# Minibinder variants against an archaeal winged helix domain

The target is a putative transcription regulator (winged helix DNA-binding domain) from Archaea.

Target sequence: MEEKLIKAVSHIKASKYRYKIMISISNKIKLPSEISRDVGIRLNHVSAVLNDLKSHELVECLNEDAKKGRLYKLTKLGKNAIQIIDDQH

Starting binder sequence: NERERRRRRIREMREALRRSEDLEDLKAFVKKALLEELQDVFERLEAAGGDDPEEERALRRYLDLLDRMYDAESLTEAKNILREALAEAEAEQ

Modelled complex:
Amino acid sequence: MEEKLIKAVSHIKASKYRYKIMISISNKIKLPSEISRDVGIRLNHVSAVLNDLKSHELVECLNEDAKKGRLYKLTKLGKNAIQIIDDQH
Amino acid sequence: NERERRRRRIREMREALRRSEDLEDLKAFVKKALLEELQDVFERLEAAGGDDPEEERALRRYLDLLDRMYDAESLTEAKNILREALAEAEAEQ
């Protein structure tokens, strides 16, 4: 297992909300409001976690310049890390 | 104006469908076009107060196409997605 992938898995496992937000997205493209509804937490909390996940290259924003309607997708690293976590259970 | 932007985008999509020979160039073009369509749908949905089933369906269709384009691995696949995007944009005229 690559060291970058090991670090990603550890980062996701350190917070249930990181995991839940990434599972809410999965293989889709989602708005923060959709994630907020799926996970059951406030939008500003979703935004903070999304910024953290983005800084670790686990998610990407597809339209950074948009004032509203920012869209998020898991990166390949993020998808791979989630798969490893799910395979361990 | 949104109608004029959409007409221009439709012309560009038709041209890309005919002339593109490079997968990554086509993917980049179509991703940009779909994001522009999504922005237009988003603005219409906001103007409607966020509760418009037809705009919600359009949003889901464009999101599906965009997700598929990210995963496309062949020029044939990418062109098929572009054809669907073009058909969707033309139906909205």

All structures and binding outcomes here are predicted by computer rather than measured.

## L66Y and Y70V

In binder helix 3, L66 rests against target I29, and Y70 against target L62 and K73. With L66Y and Y70V together, the modelled interaction gets weaker. The variant has no reliable placement on the target. Tyrosine may crowd I29, or valine may be too short to replace the ring at 70.

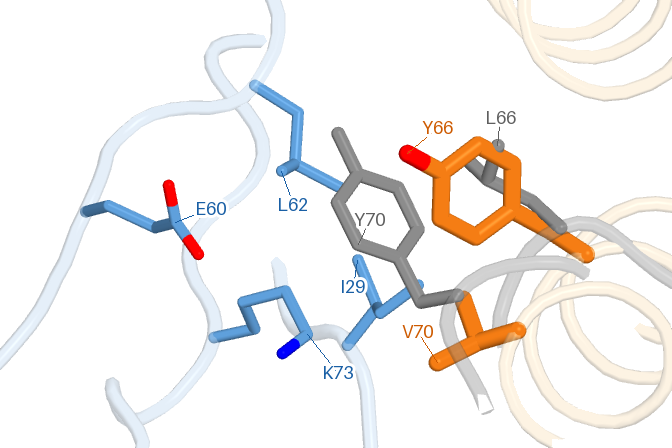
L66Y and Y70V near target I29, E60, L62 and K73, with old side chains in gray, new ones in orange and target residues in blue. The close-ups each come from a single predicted structure, whose polar contacts are dashed; only those that persist from model to model count as bonds in the text.

## D67L

Binder D67, also in helix 3, touches target I29 and forms a salt bridge with target K73. D67L underperforms in silico, and its binding geometry is uncertain. Leucine can neither pair with a charge nor form side-chain hydrogen bonds, a likely drawback beside a lysine.

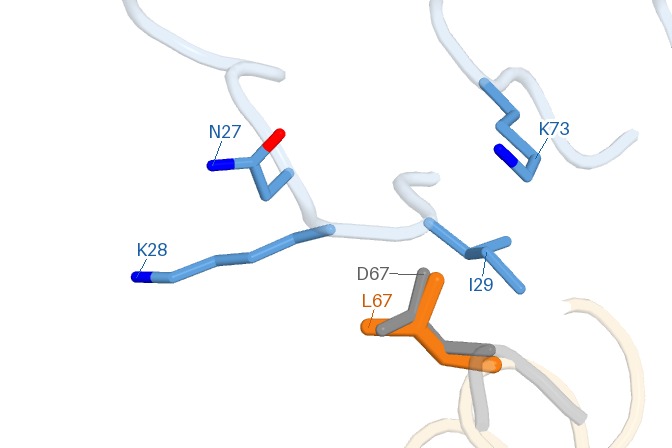
D67L with target N27, K28, I29 and K73.

## F42W and D67Q

F42, in binder helix 2, lies against target L31, K68 and G69. Combining F42W with D67Q, at the salt bridge to K73, leaves the modelled interaction about the same. W42 keeps the same neighbours. Q67 trades its old contacts for a hydrogen bond to the target N27 backbone and contact with K28, while binder L63 loses I29. Gains and losses may cancel, and the starting design remains the parent sequence.

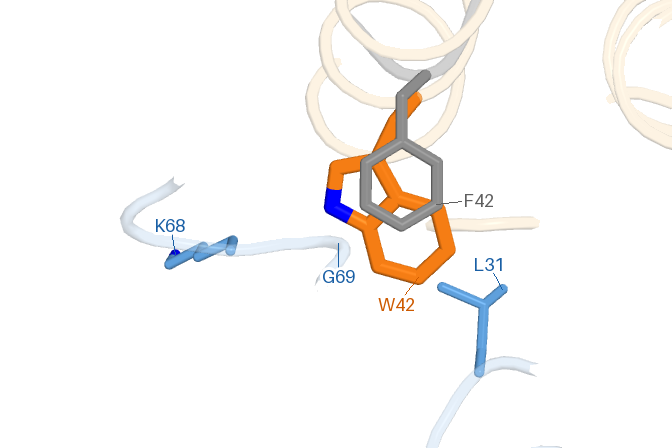
F42W with target L31, K68 and G69.

## L35E, F42M, E46H and L63E

Binder L35, in helix 2, grazes target L62, N63 and L71, while F42 covers L31, K68 and G69. Binder E46, also in helix 2, forms a salt bridge with K68, and L63 in helix 3 meets target I29 and L71. Mutating all four weakens the modelled interaction, leaving no dependable pose. Removing a ring and a salt bridge while adding charges near hydrophobic residues offers several possible causes.

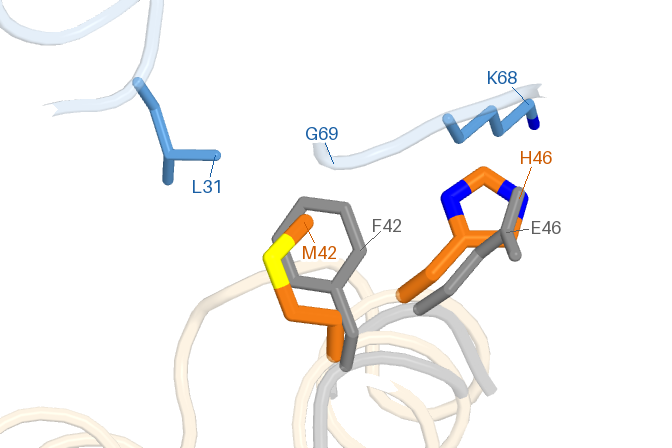
F42M and E46H, overlaid on the parent pose, with target L31, K68 and G69.

## L35F, F42L, E46R and L66M

This variant changes the peripheral L35, the F42 ring over target L31, the E46 partner of target K68, and L66 beside target I29. It underperforms the parent sequence in silico. No clear pose emerges. Arginine at 46 could repel K68, though the other mutations may matter as much.

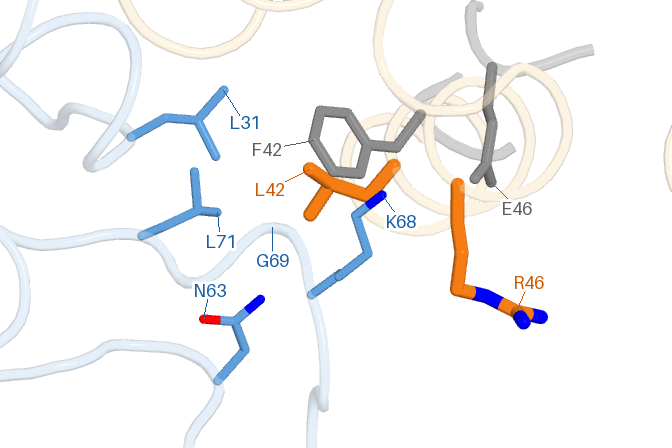
F42L and E46R with target L31, N63, K68, G69 and L71.

## F42M and Y70R

Both mutations replace binder rings: F42 against target L31, K68 and G69, and Y70 against L62 and K73. The modelled interaction gets weaker, and the binder's position is unresolved. Flexible side chains may cover these surfaces less well, and R70 would bring a positive charge near K73.

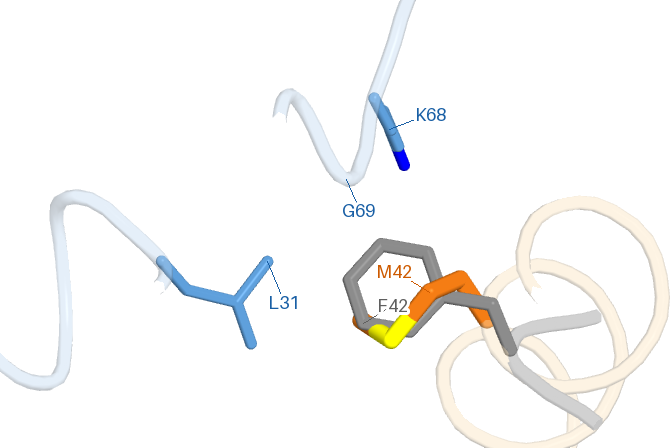
F42M, overlaid on the parent pose, with target L31, K68 and G69.

## E46D and L63Q

E46D shortens the acid paired with target K68, and L63Q puts an amide where leucine touches target I29 and L71. The pair outperforms the parent sequence in silico and is carried forward.

D46 keeps the salt bridge. Q63 hydrogen-bonds to the target I29 backbone and to E34. Elsewhere, binder Q39 gains a hydrogen bond to the K68 backbone, and Y70 reaches I29. Satisfying these polar groups plausibly explains the gain, although neither mutation is tested alone here.

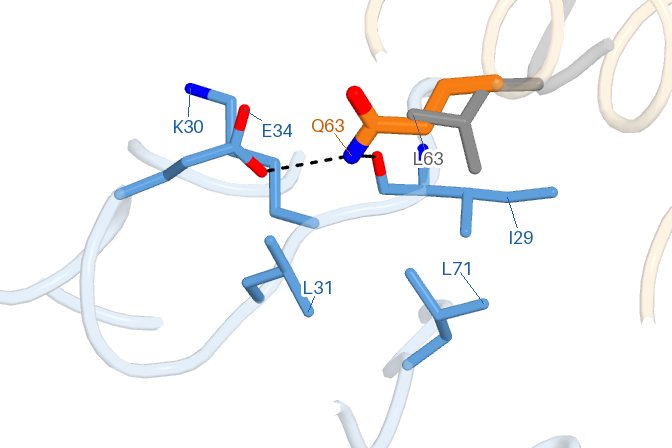
L63Q with target I29, K30, L31, E34 and L71.

## Q39L and D67N

Q39, in binder helix 2, now hydrogen-bonds to the target K68 backbone, and D67 still pairs with K73. With Q39L and D67N, the modelled interaction gets much weaker. The pose is unreliable, perhaps because leucine cannot make the hydrogen bond and asparagine lacks the charge for the salt bridge.

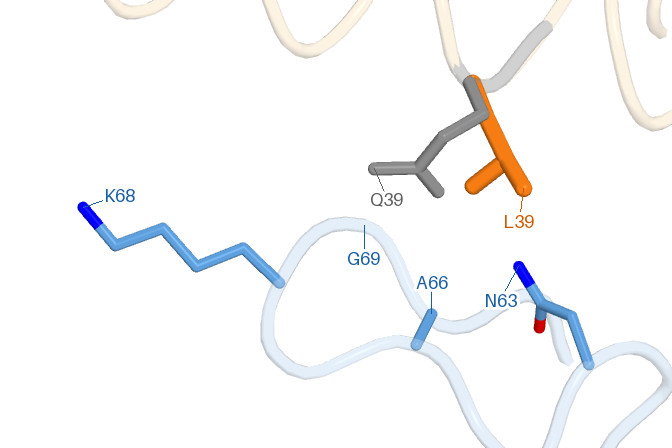
Q39L, overlaid on the parent pose, with target N63, A66, K68 and G69.

## L35M, L38E, F42D and L66V

Binder L35 brushes target L62 and L71, and L38, a turn along helix 2, sits against L71. F42 covers L31, K68 and G69, and L66 meets I29. Changing all four gives a variant that underperforms badly in silico and has no settled pose. The acids at 38 and 42 are likely culprits, since burying charge against leucines is costly.

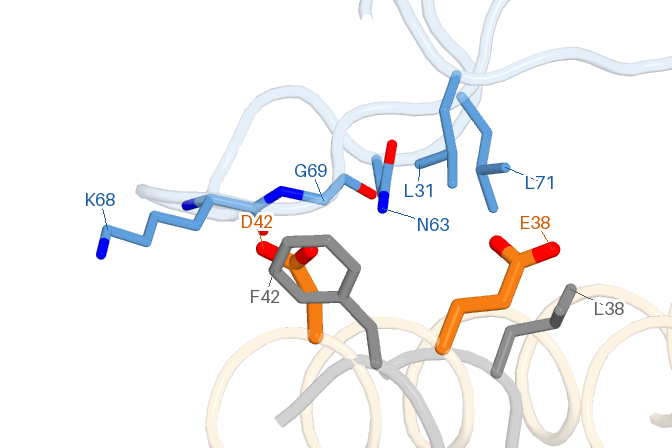
F42D and L38E, overlaid on the parent pose, with target L31, N63, K68, G69 and L71.

## L38I, Q63L, L66R and Y70F

Binder L38 touches target L71, Q63 bonds to the I29 backbone and E34, L66 touches I29, and Y70 spans I29, L62 and K73. The modelled interaction is far weaker after these mutations. With no trustworthy pose the cause is unclear, but Q63L gives up hydrogen bonds and L66R puts charge beside a hydrophobic side chain.

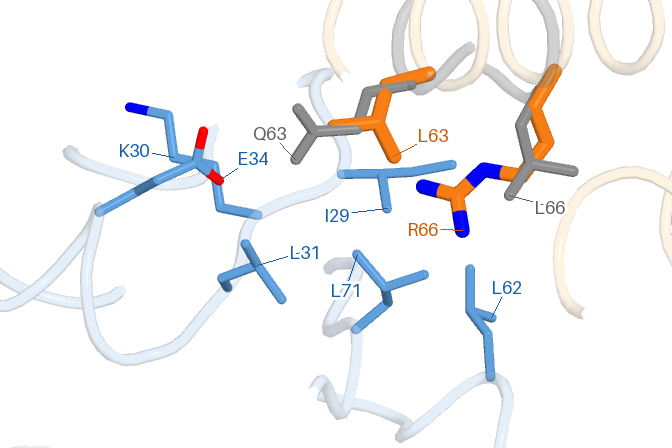
Q63L and L66R, overlaid on the parent pose, with target I29, K30, L31, E34, L62 and L71.

## Q39D and L66Y

Q39D alters the binder's link to the target K68 backbone, and L66Y enlarges a side chain against I29. In silico, the variant underperforms by a wide margin. Its placement is uncertain. Aspartate may be too short for that hydrogen bond, and tyrosine may again be too bulky at 66.

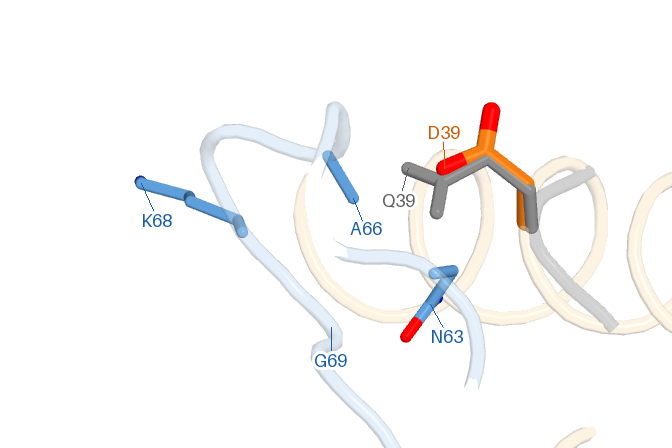
Q39D, overlaid on the parent pose, with target N63, A66, K68 and G69.

## D67Y

This mutation swaps the binder aspartate that touches target I29 and pairs with K73 for tyrosine. The modelled interaction gets much stronger, and the variant becomes the parent sequence.

Y67 lies against target N27, K28, I29 and K73 and hydrogen-bonds to target N27 and K79. Binder L59 gains contact with L31, and Q63 settles against I29 as Y70 leaves it. A broad ring with a polar tip apparently suits this mixed surface better than a salt bridge does, offering both coverage and the hydrogen bonding that leucine lacks.

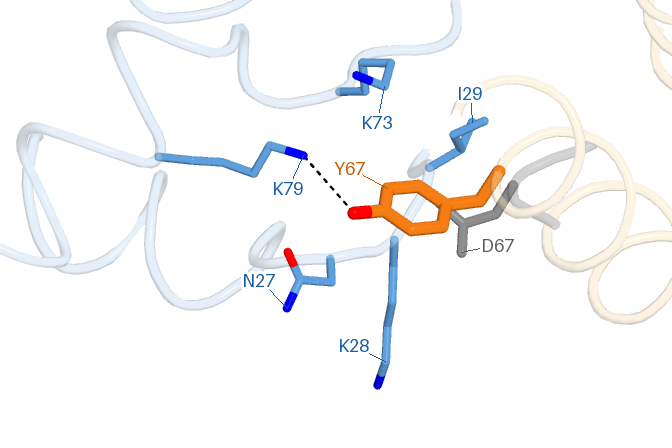
D67Y with target N27, K28, I29, K73 and K79.

## L59Y and Y67H

L59, in binder helix 3, touches target L31, while Y67 stretches across N27, K28, I29 and K73 to target K79. L59Y with Y67H underperforms in silico. Y59 keeps L31. H67 touches N27 and I29 and bonds to the N27 backbone, but misses K28, K73 and K79. Binder Y70 regains I29 while Q63 no longer lies against it. The shorter reach of histidine is the likelier cause.

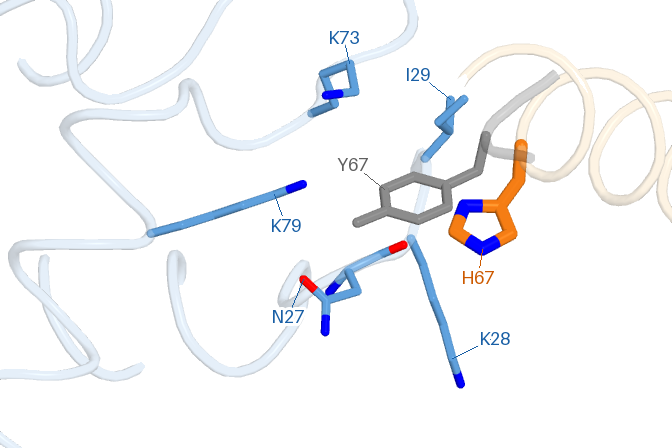
Y67H with target N27, K28, I29, K73 and K79.

## Q63M

Binder Q63 touches target I29 and hydrogen-bonds to its backbone and to E34. Methionine here makes the modelled interaction much weaker. M63 contacts I29 and L71 but makes neither hydrogen bond, and binder L59 loses L31. The nonpolar contact seems a poor trade when no other binder residue takes over those polar partners.

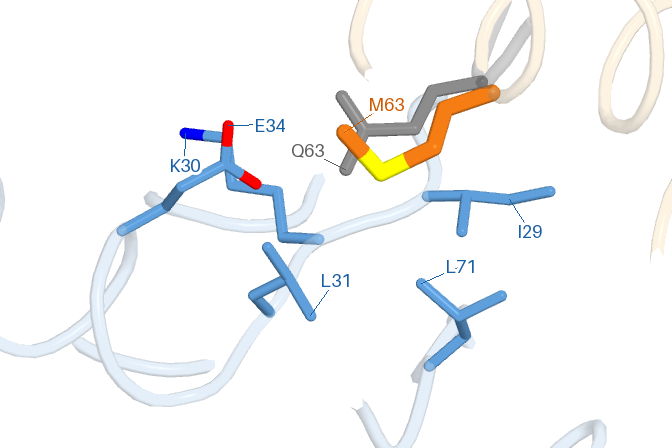
Q63M with target I29, K30, L31, E34 and L71.

## D46E

Binder D46 forms the salt bridge to target K68. Restoring glutamate leaves predicted binding essentially unchanged, so the parent sequence keeps D46. E46 makes the same bridge, suggesting that charge matters more than length and that the earlier gain came mainly from L63Q.

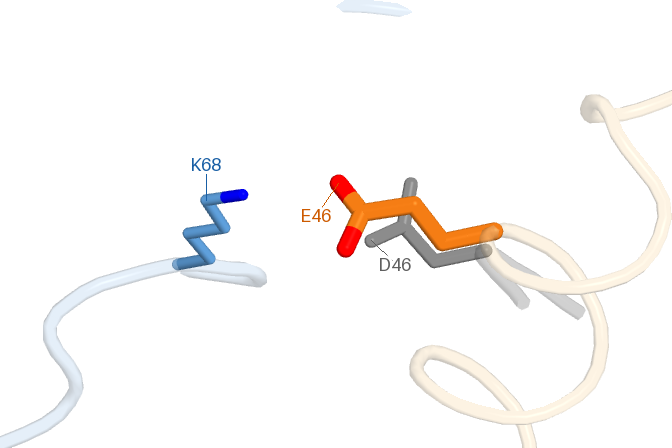
D46E with target K68.

## F42Y, E43D, L59M and Q63M

Binder F42 covers target L31, K68 and G69, and its neighbour E43 has no lasting target contact. L59 touches L31, and Q63 bonds to the I29 backbone and E34. This variant outperforms in silico and replaces the parent sequence.

Y42 and M59 keep their predecessors' contacts, D43 stays uninvolved, and M63 again meets I29 and L71. This time binder R60, itself unmutated, hydrogen-bonds to the I29 backbone and forms a salt bridge with E34. By taking over the glutamine's partners, it probably makes methionine affordable at 63. Which mutation brings R60 into play is unresolved.

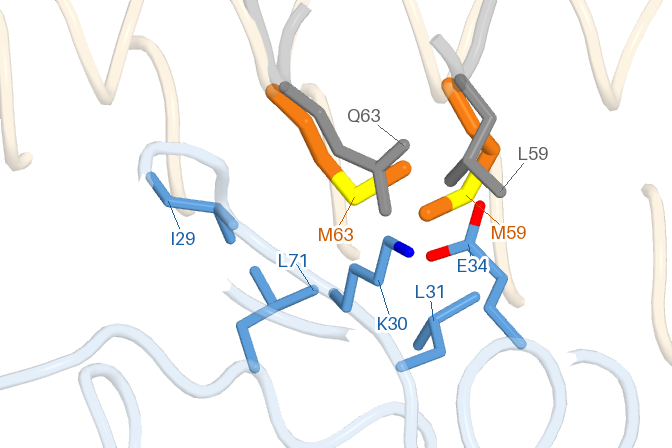
Q63M and L59M with target I29, K30, L31, E34 and L71.

## Q39L

Binder Q39, which hydrogen-bonds to the target K68 backbone, now becomes leucine with no other change. The modelled interaction weakens sharply. L39 only skims target L71, and the pose shifts. Binder Y42 leaves K68 and G69 and hydrogen-bonds to E34, L38 moves from L71 to I29, and L35 meets L62. The Q39 hydrogen bond appears to hold helix 2 in register.

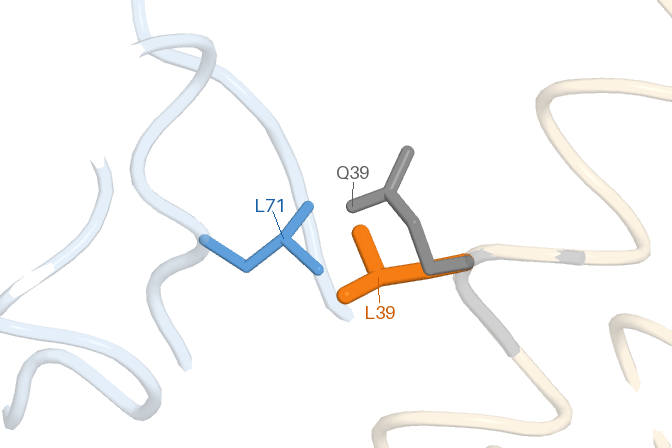
Q39L, with the old binder overlaid on the new pose, beside target L71.

## Q39I and Y42W

These mutations replace the binder amide bonded to the target K68 backbone and enlarge the ring over L31, K68 and G69. The variant greatly underperforms in silico. I39 makes no consistent contact, and W42 keeps L31 and G69 but exchanges K68 for L71. Binder L38 loses L71, M59 loses L31, and R60 loses its backbone hydrogen bond. Tryptophan was tolerated earlier alongside D67Q, so losing Q39 is the likelier cause.

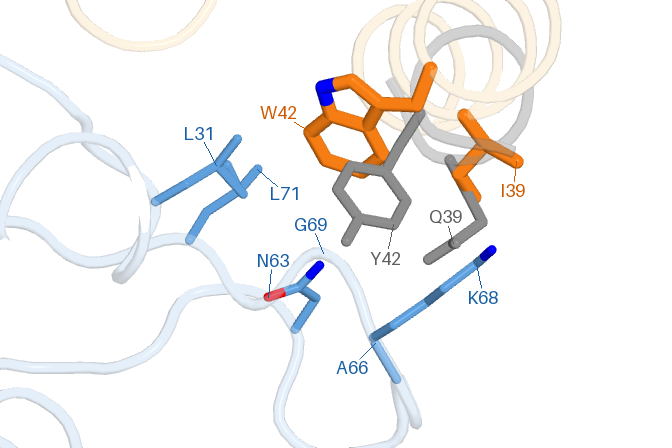
Y42W and Q39I with target L31, N63, A66, K68, G69 and L71.

## Y67D and K79R

Binder Y67 covers target N27, K28, I29 and K73 and bonds to N27 and target K79. The binder's own K79, in helix 4, makes no regular target contact. With both mutated, the modelled interaction gets far weaker. D67 recovers the K73 salt bridge and touches I29 but loses the tyrosine's other partners. R79 stays off the interface, so the loss probably comes from position 67.

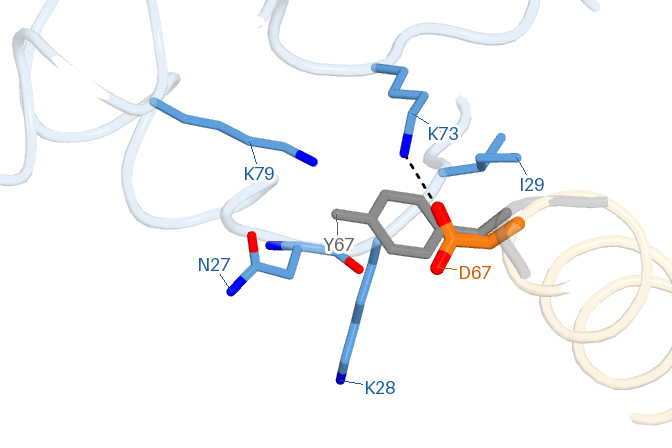
Y67D with target N27, K28, I29, K73 and K79.

## What this target wants from a binder

The best design is the F42Y, E43D, L59M and Q63M variant, which also inherits E46D and D67Y. It far outperforms the starting design in silico, and its interface is predicted with confidence.

Final binder sequence: NERERRRRRIREMREALRRSEDLEDLKAFVKKALLEELQDVYDRLDAAGGDDPEEERAMRRYMDLLYRMYDAESLTEAKNILREALAEAEAEQ

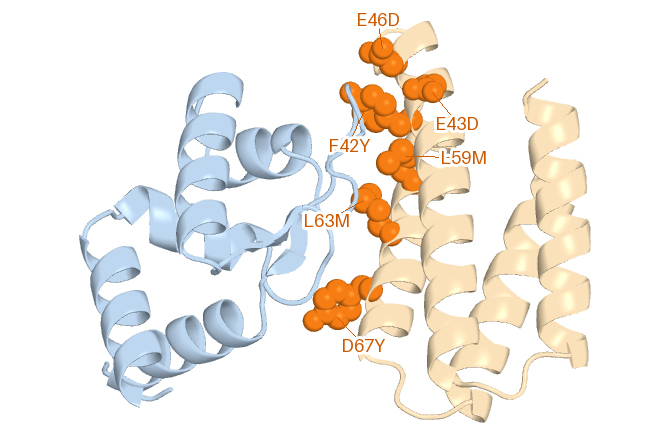
The whole final complex, with the target in pale blue, the binder in pale orange and side chains that differ from the start as orange spheres.

On binder helix 2, the predictions favor glutamine at 39 to bond with the target K68 backbone, an aromatic ring at 42 over L31, K68 and G69, and either acid at 46 to pair with K68. On helix 3, they favor tyrosine at 67, whose ring and hydroxyl suit the surface from target N27 and I29 to K73 and K79. They also favor a polar partner for the I29 backbone and E34, supplied by Q63, or by R60 when 63 is methionine.

Binder L38, M59, M63, L66 and Y70 cover the target's hydrophobic L71, L31, I29 and L62. The evidence for keeping these particular side chains comes mostly from combined mutations and is less certain.

The predictions argue against replacing Q39 with leucine, isoleucine or aspartate, shrinking Y67, or making 63 nonpolar without a substitute hydrogen-bond donor. More tentatively, they disfavor removing the rings at 42 and 70, placing charges against the hydrophobic patch, and putting positive residues opposite the target's lysines.